# Questions at a barstar-like surface: a nanobody, substitution by substitution

The surface in question is a patch of a barstar domain-containing protein from Pseudomonadota; barstar itself is known as the inhibitor of the ribonuclease barnase. The nanobody lies across target loop residues Leu6, Arg9 and Pro10, then Phe13, Leu14 and Asp15, the strand residues Val17, Phe19 and Gln21, and finally Asp23 and Arg38. Much of this patch is greasy, with polar and charged groups towards one end. Every structure and every outcome here comes from computer prediction; nothing was measured.

Target sequence: MNFRYLNERPHVFLDEVFFVQVDPGITDKTDLFNFYYRAMWFPGYFGFNWDAMYDFLCDISWIKKRRILIIHNGLPGMEVNDMGKYFSVLNDVCDSWNGKNHSLHDFQVYFDFTDKDVVEKFIVRK

Starting nanobody: QVQLQESGGGLVQPGGSLRLSCAASGSISSLIQIGWYRQAPGKQREQVATILKVGIEFYADSVKGRFTISRDNAKNTVYLQMNSLKPEDTAVYYCNAVRFIKGGYTEESWGQGTQVTVSS

Modelled complex:
């Protein structure tokens, strides 16, 4: 239940939201890390690996907007192992934010509804 | 790079309406987002409304309920319907569009702006 699907629309104001639209043209993890580094303004000490991605997405203290929306209109085309790690990191990040008392952000991940079965199979396999 | 041309600005009385248009070179359905910013004299440019490729619409608190963004893919045009206009809506309104380019980068495009003046 950590992921949301684009048949369900967020009700947010621009003043409250920081949104990221993940490029489905991404085909390897290095491009994915560089994409997030640029799109989310990661501090320059970002390590460009899965552990760093988890840590930074659980922090986000450099962004003041309360609502963080990660939106996928189509999936990146990375190899199976890297897709699995990506979805696992996003799921674990959602767990981290949902487990916080008085959290700084509402962190929400959206996928196209047509990708639901693919996305959920990766999470179940973990 | 996408070229953007705004039109529809003008002088209107408080409580009036205007419809802004933004015509794009090329298909607007390929843009990941397109929307409107405004800049009043002596103030920083602020985002007013945006529509994502996926259809999600975002509005600034100050205009929600009064402004509506829409698009017509066949005409490659995005509209901003502005109702119940107030003097504080006076600004230059700019069209803005974003697309993906290679390597996961984005390219941002701006129009030249159209003046909206709300005054007695």
């Amino acid at each position: 239940m950590n992921f949301r699907y684009l048949n369900e629309r967020p009700h947010v104001f621009l003043d409250e939201v920081f949104f990221v639209q993940v490029d489905p043209g991404i085909t390897d993890k290095t491009d994915l890390f560089n994409f997030y580094y640029r799109a989310m303004w990661f501090p320059g000490y970002f390590g460009f690996n899965w552990d760093a991605m988890y840590d930074f997405l659980c922090d986000i203290s450099w962004i003041k907007k309360r609502r963080i929306l990660i939106i996928h209109n189509g999936l990146p085309g990375m190899e199976v192992n890297d897709m699995g790690k990506y979805f696992s990191v996003l799921n674990d990040v959602c767990d981290s934010w949902n487990g916080k008392n008085h959290s700084l952000h509402d962190f929400q991940v959206y996928f196209d509804f047509t990708d639901k079965d693919v996305v959920e199979k990766f999470i179940v396999r973990k | 790079q996408v070229q953007l041309q705004e039109s529809g600005g003008g002088l209107v009385q408080p409580g009036g309406s205007l419809r802004l248009s933004c015509a794009a070179s090329g298909s607007i359905s390929s843009l990941i987002q397109i929307g409107w910013y405004r800049q009043a004299p002596g103030k920083q440019r602020e985002q007013v409304a945006t529509i994502l490729k996926v259809g999600i619409e975002f509005y600034a608190d100050s205009v929600k309920g009064r402004f509506t963004i829409s698009r017509d893919n066949a005409k490659n045009t995005v509209y901003l319907q502005m109702n119940s206009l107030k003097p504080e809506d006076t600004a230059v309104y700019y069209c803005n569009a974003v697309r993906f380019i290679k390597g996961g980068y984005t390219e941002e495009s701006w129009g030249q702006g159209t003046q909206v003046t709300v005054s007695s």

Numbering runs sequentially along each chain. The starting nanobody is the first working design, and each mutant is compared with the working design of its moment.

## K53G/V54W/I56H/F100W

Q: Is K53G/V54W/I56H/F100W harmful or helpful to the complex with the target?

A: Harmful, by a large predicted margin. In the working design, Phe100 in CDR3 packs against target Gln21, Val22, Asp23 and Pro24. In CDR2, Val54 meets Leu6 and Asn73, Ile56 rests on Pro10, and Lys53 makes only slight contact. The mutant's interface can't be modelled with confidence. Bulkier aromatics at 54 and 100 may fit poorly, but four joint substitutions hide the cause. The working design stays.

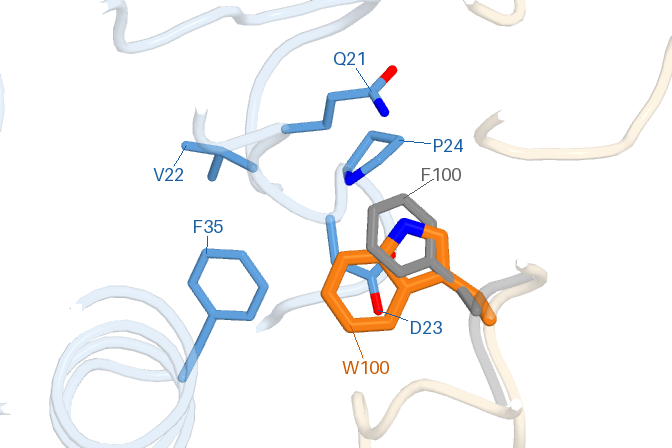
Close-up of F100W laid onto the earlier design's pose, with the old side chain gray, the new one orange, and target Gln21, Val22, Asp23, Pro24 and Phe35 blue. Only one of the repeated predictions is pictured each time, with dashes for its possible hydrogen bonds; the description keeps to bonds found in a majority of the models.

## F100Y/Y105G

Q: Sort F100Y/Y105G into one of three bins: stronger binder, weaker binder, or no change.

A: Weaker binder, with a large predicted drop. Tyr100 still packs on target Asp23 and Pro24, and its side chain hydrogen-bonds to the backbone of Val22. But Tyr105 had packed on target Arg38, and Gly105 has no side chain to do so. The backbone hydrogen bonds from Gly103 and Gly104 to Arg38 vanish too. Losing the hold on Arg38 probably outweighs new CDR2 contacts with Ile71 and Asn73. The working design is unchanged.

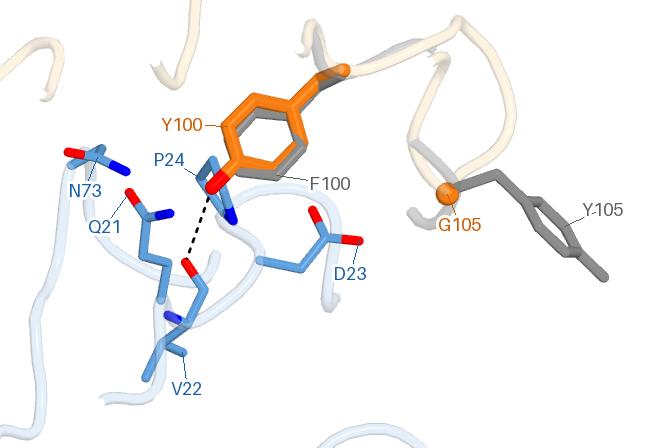
Close-up of F100Y and Y105G, the old binder laid onto the new pose, with target Gln21, Val22, Asp23, Pro24 and Asn73.

## F58L/Y59R

Q: Does F58L/Y59R cost us anything in binding to the target?

A: No, it is predicted to gain binding, and both substitutions are carried forward. Phe58, in CDR2, packs on target Val12, Leu14, Val17, Phe19 and Leu69; the smaller Leu58 keeps only Val12, Leu14 and Phe19. Residue 59 pairs backbone to backbone with Leu14 before and after. Val54 now also reaches Ile71, but these contacts don't really explain the gain.

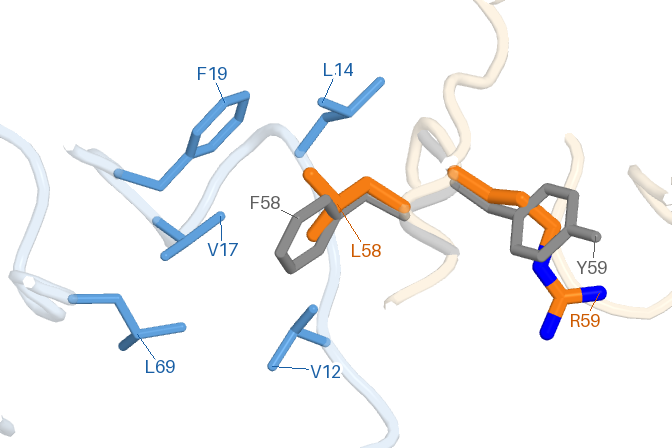
Close-up of F58L and Y59R with target Val12, Leu14, Val17, Phe19 and Leu69.

## I32R/F100L

Q: True or false: I32R/F100L strengthens binding to the target.

A: False; binding is predicted to get much weaker. In the working design, Ile32 in CDR1 packs on target Gln21 and hydrogen-bonds to it through its backbone, while Phe100 covers Gln21 through Pro24. The model no longer places either residue reliably. Arginine brings charge where a greasy side chain sat, and leucine lacks phenylalanine's ring; either could contribute. The working design stays.

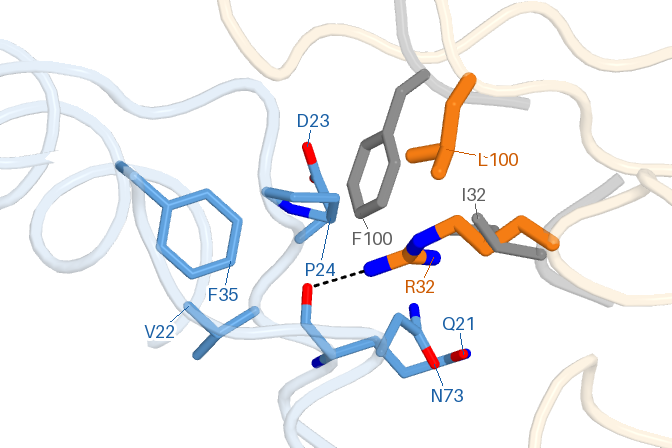
Close-up of F100L and I32R with target Gln21, Val22, Asp23, Pro24, Phe35 and Asn73.

## I32T/L52Y/G103Y/Y105W

Q: Would the I32T/L52Y/G103Y/Y105W variant be preferred over the working design for engaging the target?

A: No, the working design is predicted to bind far better, so it is retained. Its Leu52, in CDR2, packs on target Phe19 and Gln21; Gly103 hydrogen-bonds to Arg38 through its backbone, and Tyr105 packs on that arginine. The mutant yields no reliable interface. Tyrosine is much larger than either leucine or glycine, so crowding is a plausible cause, though not an isolated one.

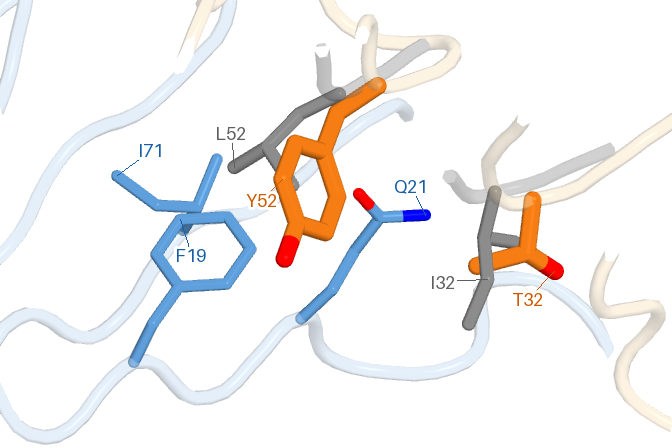
Close-up of L52Y and I32T with target Phe19, Gln21 and Ile71.

## K53Q/R59N/G104S/Y105W

Q: Does the K53Q/R59N/G104S/Y105W variant still hold onto the target as well as before?

A: Yes, and even better, according to the prediction; all four substitutions join the working design. Gln53 hydrogen-bonds to target Asn73, which Lys53 only grazed. Ser104 keeps the backbone hydrogen bond to Arg38 and adds a side-chain one to Asp23. Trp105 still packs on Arg38, and Asn59 keeps the backbone pairing with Leu14. Phe100 gives up Gln21 and Pro24 but gains Phe35. The added polar partners probably help, though no single substitution can claim the credit.

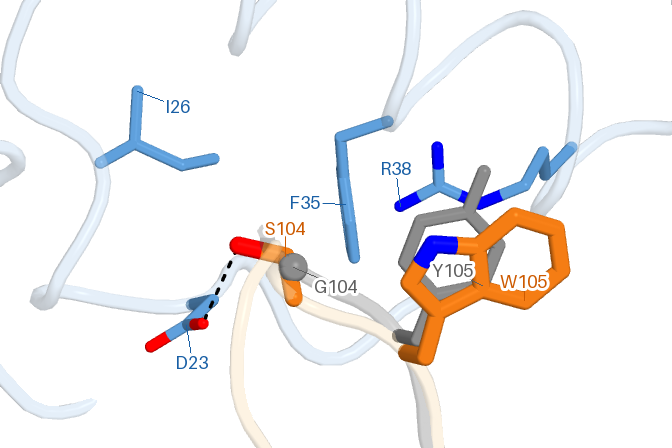
Close-up of G104S and Y105W with target Asp23, Ile26, Phe35 and Arg38.

## L52I/G55R

Q: Is L52I/G55R harmful or helpful to the complex with the target?

A: Harmful, by a large predicted margin. Leu52 had packed on target Phe19 and Gln21, and Gly55 had hydrogen-bonded to Arg9 through its backbone. Neither contact is modelled with confidence now. Arg55 would put a positive charge near the target's own Arg9, a likely source of repulsion, while L52I is a subtler change of shape. The working design stands.

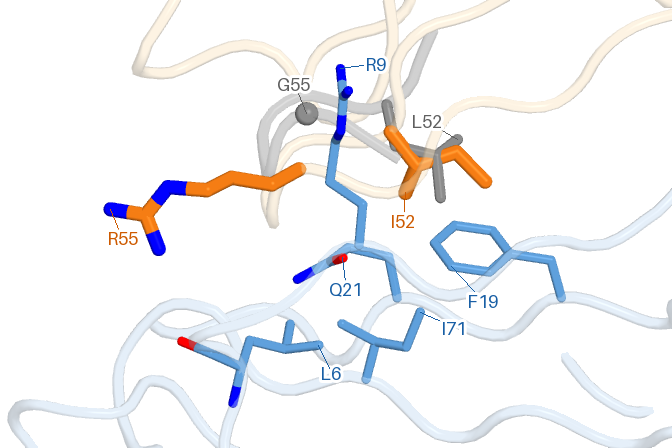
Close-up of L52I and G55R with target Leu6, Arg9, Phe19, Gln21 and Ile71.

## Q53K/F100Y/S104G/W105R

Q: Sort Q53K/F100Y/S104G/W105R into one of three bins: stronger binder, weaker binder, or no change.

A: Weaker binder, by a large predicted margin. Lys53 loses the hydrogen bond to target Asn73, and Gly104 loses those to Asp23 and Arg38. Tyr100 does gain side-chain hydrogen bonds to the backbone of Gln21 and Val22. Arg105 still packs on Arg38, but two positive charges now sit close together, which probably hurts. The working design is kept.

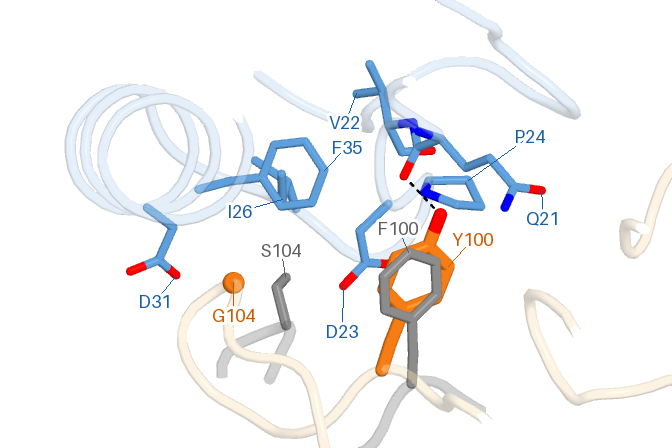
Close-up of F100Y and S104G with target Gln21, Val22, Asp23, Pro24, Ile26, Asp31 and Phe35.

## Q33E/L58V/N59Y/S104D

Q: Does Q33E/L58V/N59Y/S104D cost us anything in binding to the target?

A: Yes, much of the binding is predicted to be lost, and the working design remains. There, Gln33 packs on target Phe19 and hydrogen-bonds to Gln21, Leu58 fills the greasy patch around Val12 and Leu14, and Ser104 hydrogen-bonds to Asp23. The mutant's interface is too uncertain to compare. Asp104 would bring a negative charge towards Asp23, one likely problem among four substitutions.

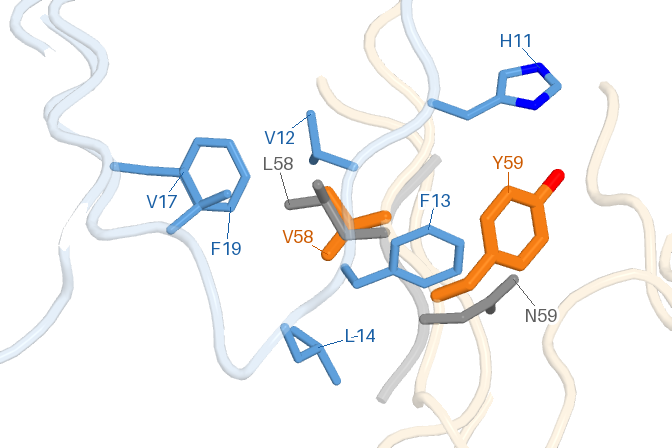
Close-up of L58V and N59Y with target His11, Val12, Phe13, Leu14, Val17 and Phe19.

## I32L/F100Y/S104G/W105R

Q: True or false: I32L/F100Y/S104G/W105R strengthens binding to the target.

A: False; binding is predicted to be much weaker. Leu32 keeps the backbone hydrogen bond to target Gln21 and even packs on it, but Gln33 loses its own bond there. Gly104 gives up its hydrogen bonds to Asp23 and Arg38, and Arg105 scarcely meets Arg38, perhaps because like charges repel. The working design is unchanged.

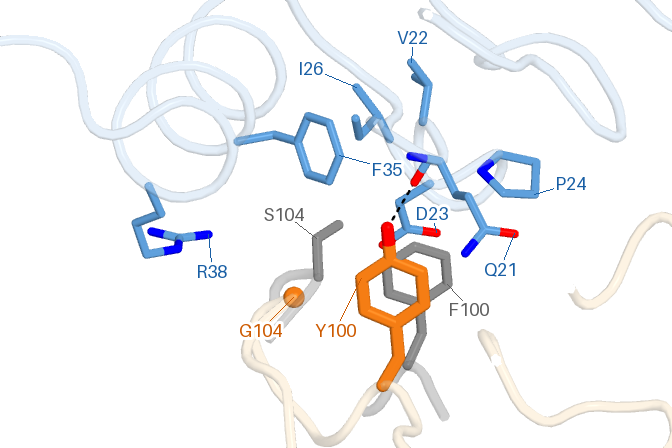
Close-up of F100Y and S104G with target Gln21, Val22, Asp23, Pro24, Ile26, Phe35 and Arg38.

## L52V/I56Y

Q: Would the L52V/I56Y variant be preferred over the working design for engaging the target?

A: No, the working design is predicted to bind far better and is retained. Its Leu52 packs on target Phe19 and Gln21, and its Ile56 on Pro10. Neither contact can be placed reliably in the mutant. Valine is shorter than leucine and tyrosine larger than isoleucine, so both fits may suffer; the two effects can't be separated.

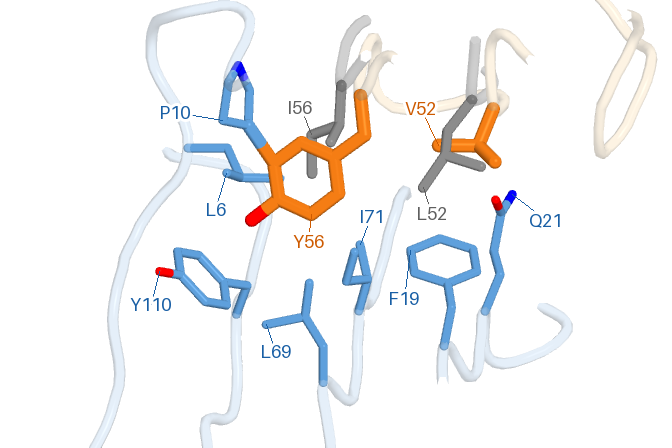
Close-up of I56Y and L52V with target Leu6, Pro10, Phe19, Gln21, Leu69, Ile71 and Tyr110.

## Q33N/N59Y/S104G/W105R

Q: Does the Q33N/N59Y/S104G/W105R variant still hold onto the target as well as before?

A: No, it is predicted to hold on far less well. Asn33, one carbon shorter than glutamine, barely reaches target Gln21 and loses Phe19. Gly104 drops its hydrogen bonds to Asp23 and Arg38, and Arg105 sits near Arg38 with the same charge. Tyr59 preserves the backbone pairing with Leu14. Shorter reach and like charges probably both contribute. The working design stays.

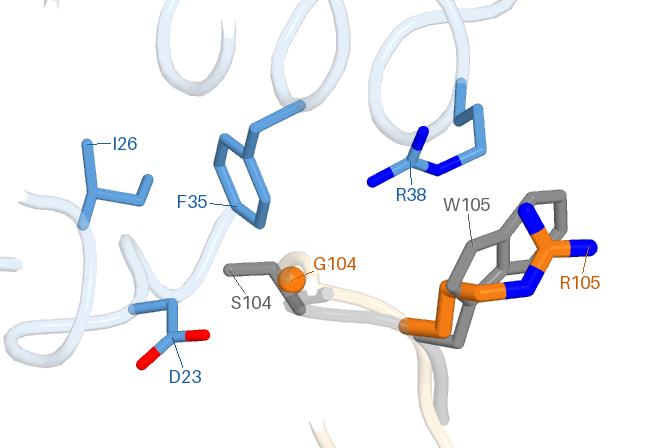
Close-up of S104G and W105R with target Asp23, Ile26, Phe35 and Arg38.

## Q33N/V54S/N59Y/S104G

Q: Is Q33N/V54S/N59Y/S104G harmful or helpful to the complex with the target?

A: Harmful, by a large predicted margin. Asn33 only brushes target Phe19 and Gln21. Ser54 keeps Leu6 and gains a backbone hydrogen bond to Arg9, but loses Ile71 and Asn73. Gly104 retains backbone hydrogen bonds to Asp23 and Arg38 without serine's side-chain contact. The smaller side chains probably leave the surface less well covered. The working design remains.

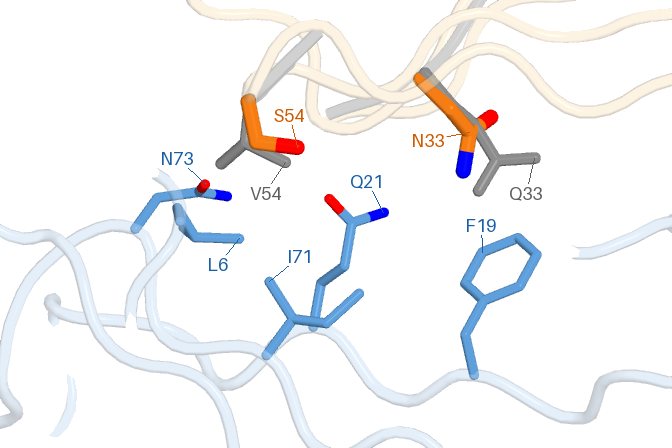
Close-up of V54S and Q33N with target Leu6, Phe19, Gln21, Ile71 and Asn73.

## T50R/E57V

Q: Sort T50R/E57V into one of three bins: stronger binder, weaker binder, or no change.

A: Weaker binder, by a large predicted margin, despite some apparent gains. Arg50 packs on target Phe19, while Val57 packs on His11 and pairs through its backbone with Pro10 and Val12. In exchange, the backbone hydrogen bonds from Gly55 to Arg9 and from Asp61 to Asp15 disappear. The contacts alone don't settle why the balance is so poor. The working design is kept.

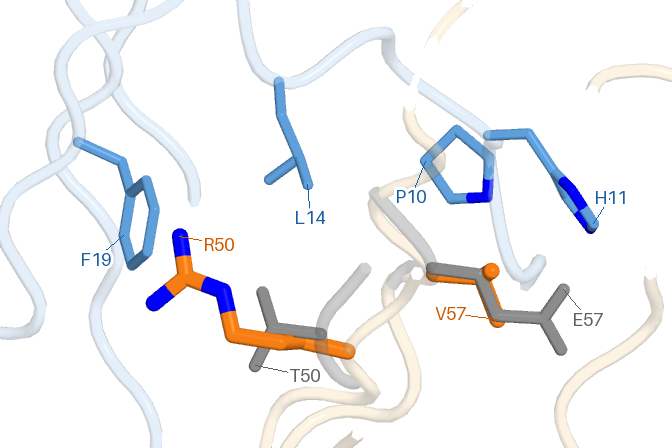
Close-up of E57V and T50R with target Pro10, His11, Leu14 and Phe19.

## I32E/G55Y/F100H/S104T

Q: Does I32E/G55Y/F100H/S104T cost us anything in binding to the target?

A: Yes, a large loss of binding is predicted, so the working design stands. Its Phe100 packs on target Val22, Asp23 and Phe35, and its Ser104 hydrogen-bonds to Asp23. The mutant has no dependable interface to inspect. Histidine is more polar than phenylalanine and may suit that greasy contact less, but three other substitutions came with it.

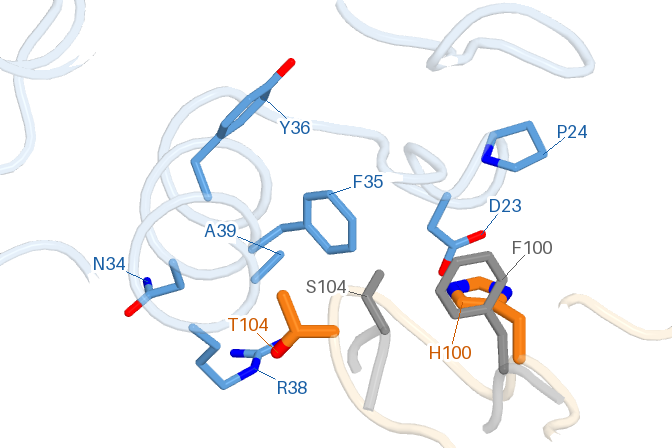
Close-up of S104T and F100H laid onto the earlier design's pose, with target Asp23, Pro24, Asn34, Phe35, Tyr36, Arg38 and Ala39.

## I56T/S104R

Q: True or false: I56T/S104R strengthens binding to the target.

A: False; binding is predicted to get much weaker. Ile56 had packed on target Pro10, and Ser104 had bonded to both Asp23 and Arg38. The model gives neither new residue a trustworthy position. Arginine is far bulkier than serine and shares Arg38's charge, a plausible difficulty, though I56T may matter as well.

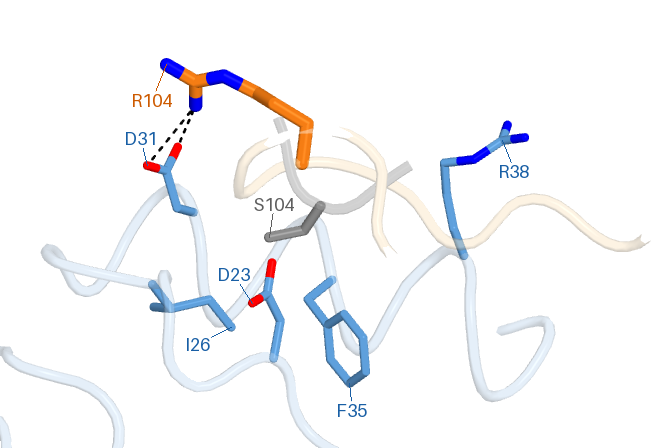
Close-up of S104R with target Asp23, Ile26, Asp31, Phe35 and Arg38.

## The design that remains

The best design overall is the starting nanobody with K53Q/F58L/Y59N/G104S/Y105W, predicted to bind far better than the start.

Final nanobody: QVQLQESGGGLVQPGGSLRLSCAASGSISSLIQIGWYRQAPGKQREQVATILQVGIELNADSVKGRFTISRDNAKNTVYLQMNSLKPEDTAVYYCNAVRFIKGSWTEESWGQGTQVTVSS

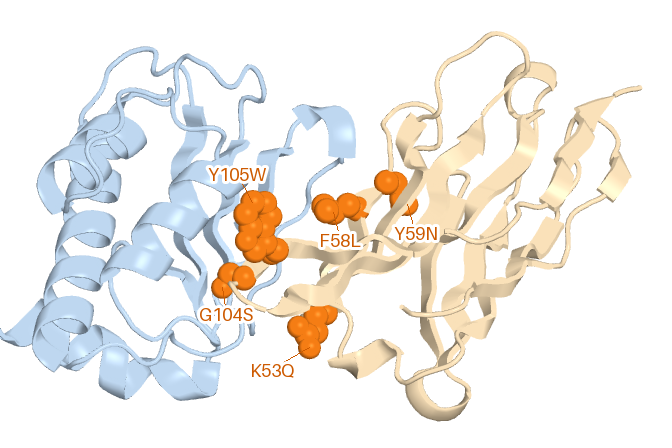
The whole final complex, with the target pale blue, the binder pale orange, and the side chains that differ from the start shown as orange spheres.

## What this target wants from a binder

Q: Which positions carry the interface, and what does each need?

A: The predictions favor greasy CDR2 side chains of moderate size: Leu52 over Phe19, Val54 by Leu6 and Ile71, Ile56 on Pro10, and Leu58 among Val12, Leu14, Val17 and Phe19. Gln33 and Gln53 suit polar Gln21 and Asn73. Position 59 works through its backbone, so its side chain seems to matter less. In CDR3, they favor Phe100, small Ser104 beside Asp23, and an aromatic residue at 105 over Arg38.

Q: What is best avoided?

A: The predictions disfavor arginine at 105, facing Arg38, in every mutant that carries it. They also give no support to replacing Phe100, Ile32 or Leu52, or to enlarging Gly55 or Gly103. These substitutions always arrived in company, so each lesson is a lean rather than a proof. Trp105 shows why: it appears in one mutant that falls far behind and in another that moves ahead.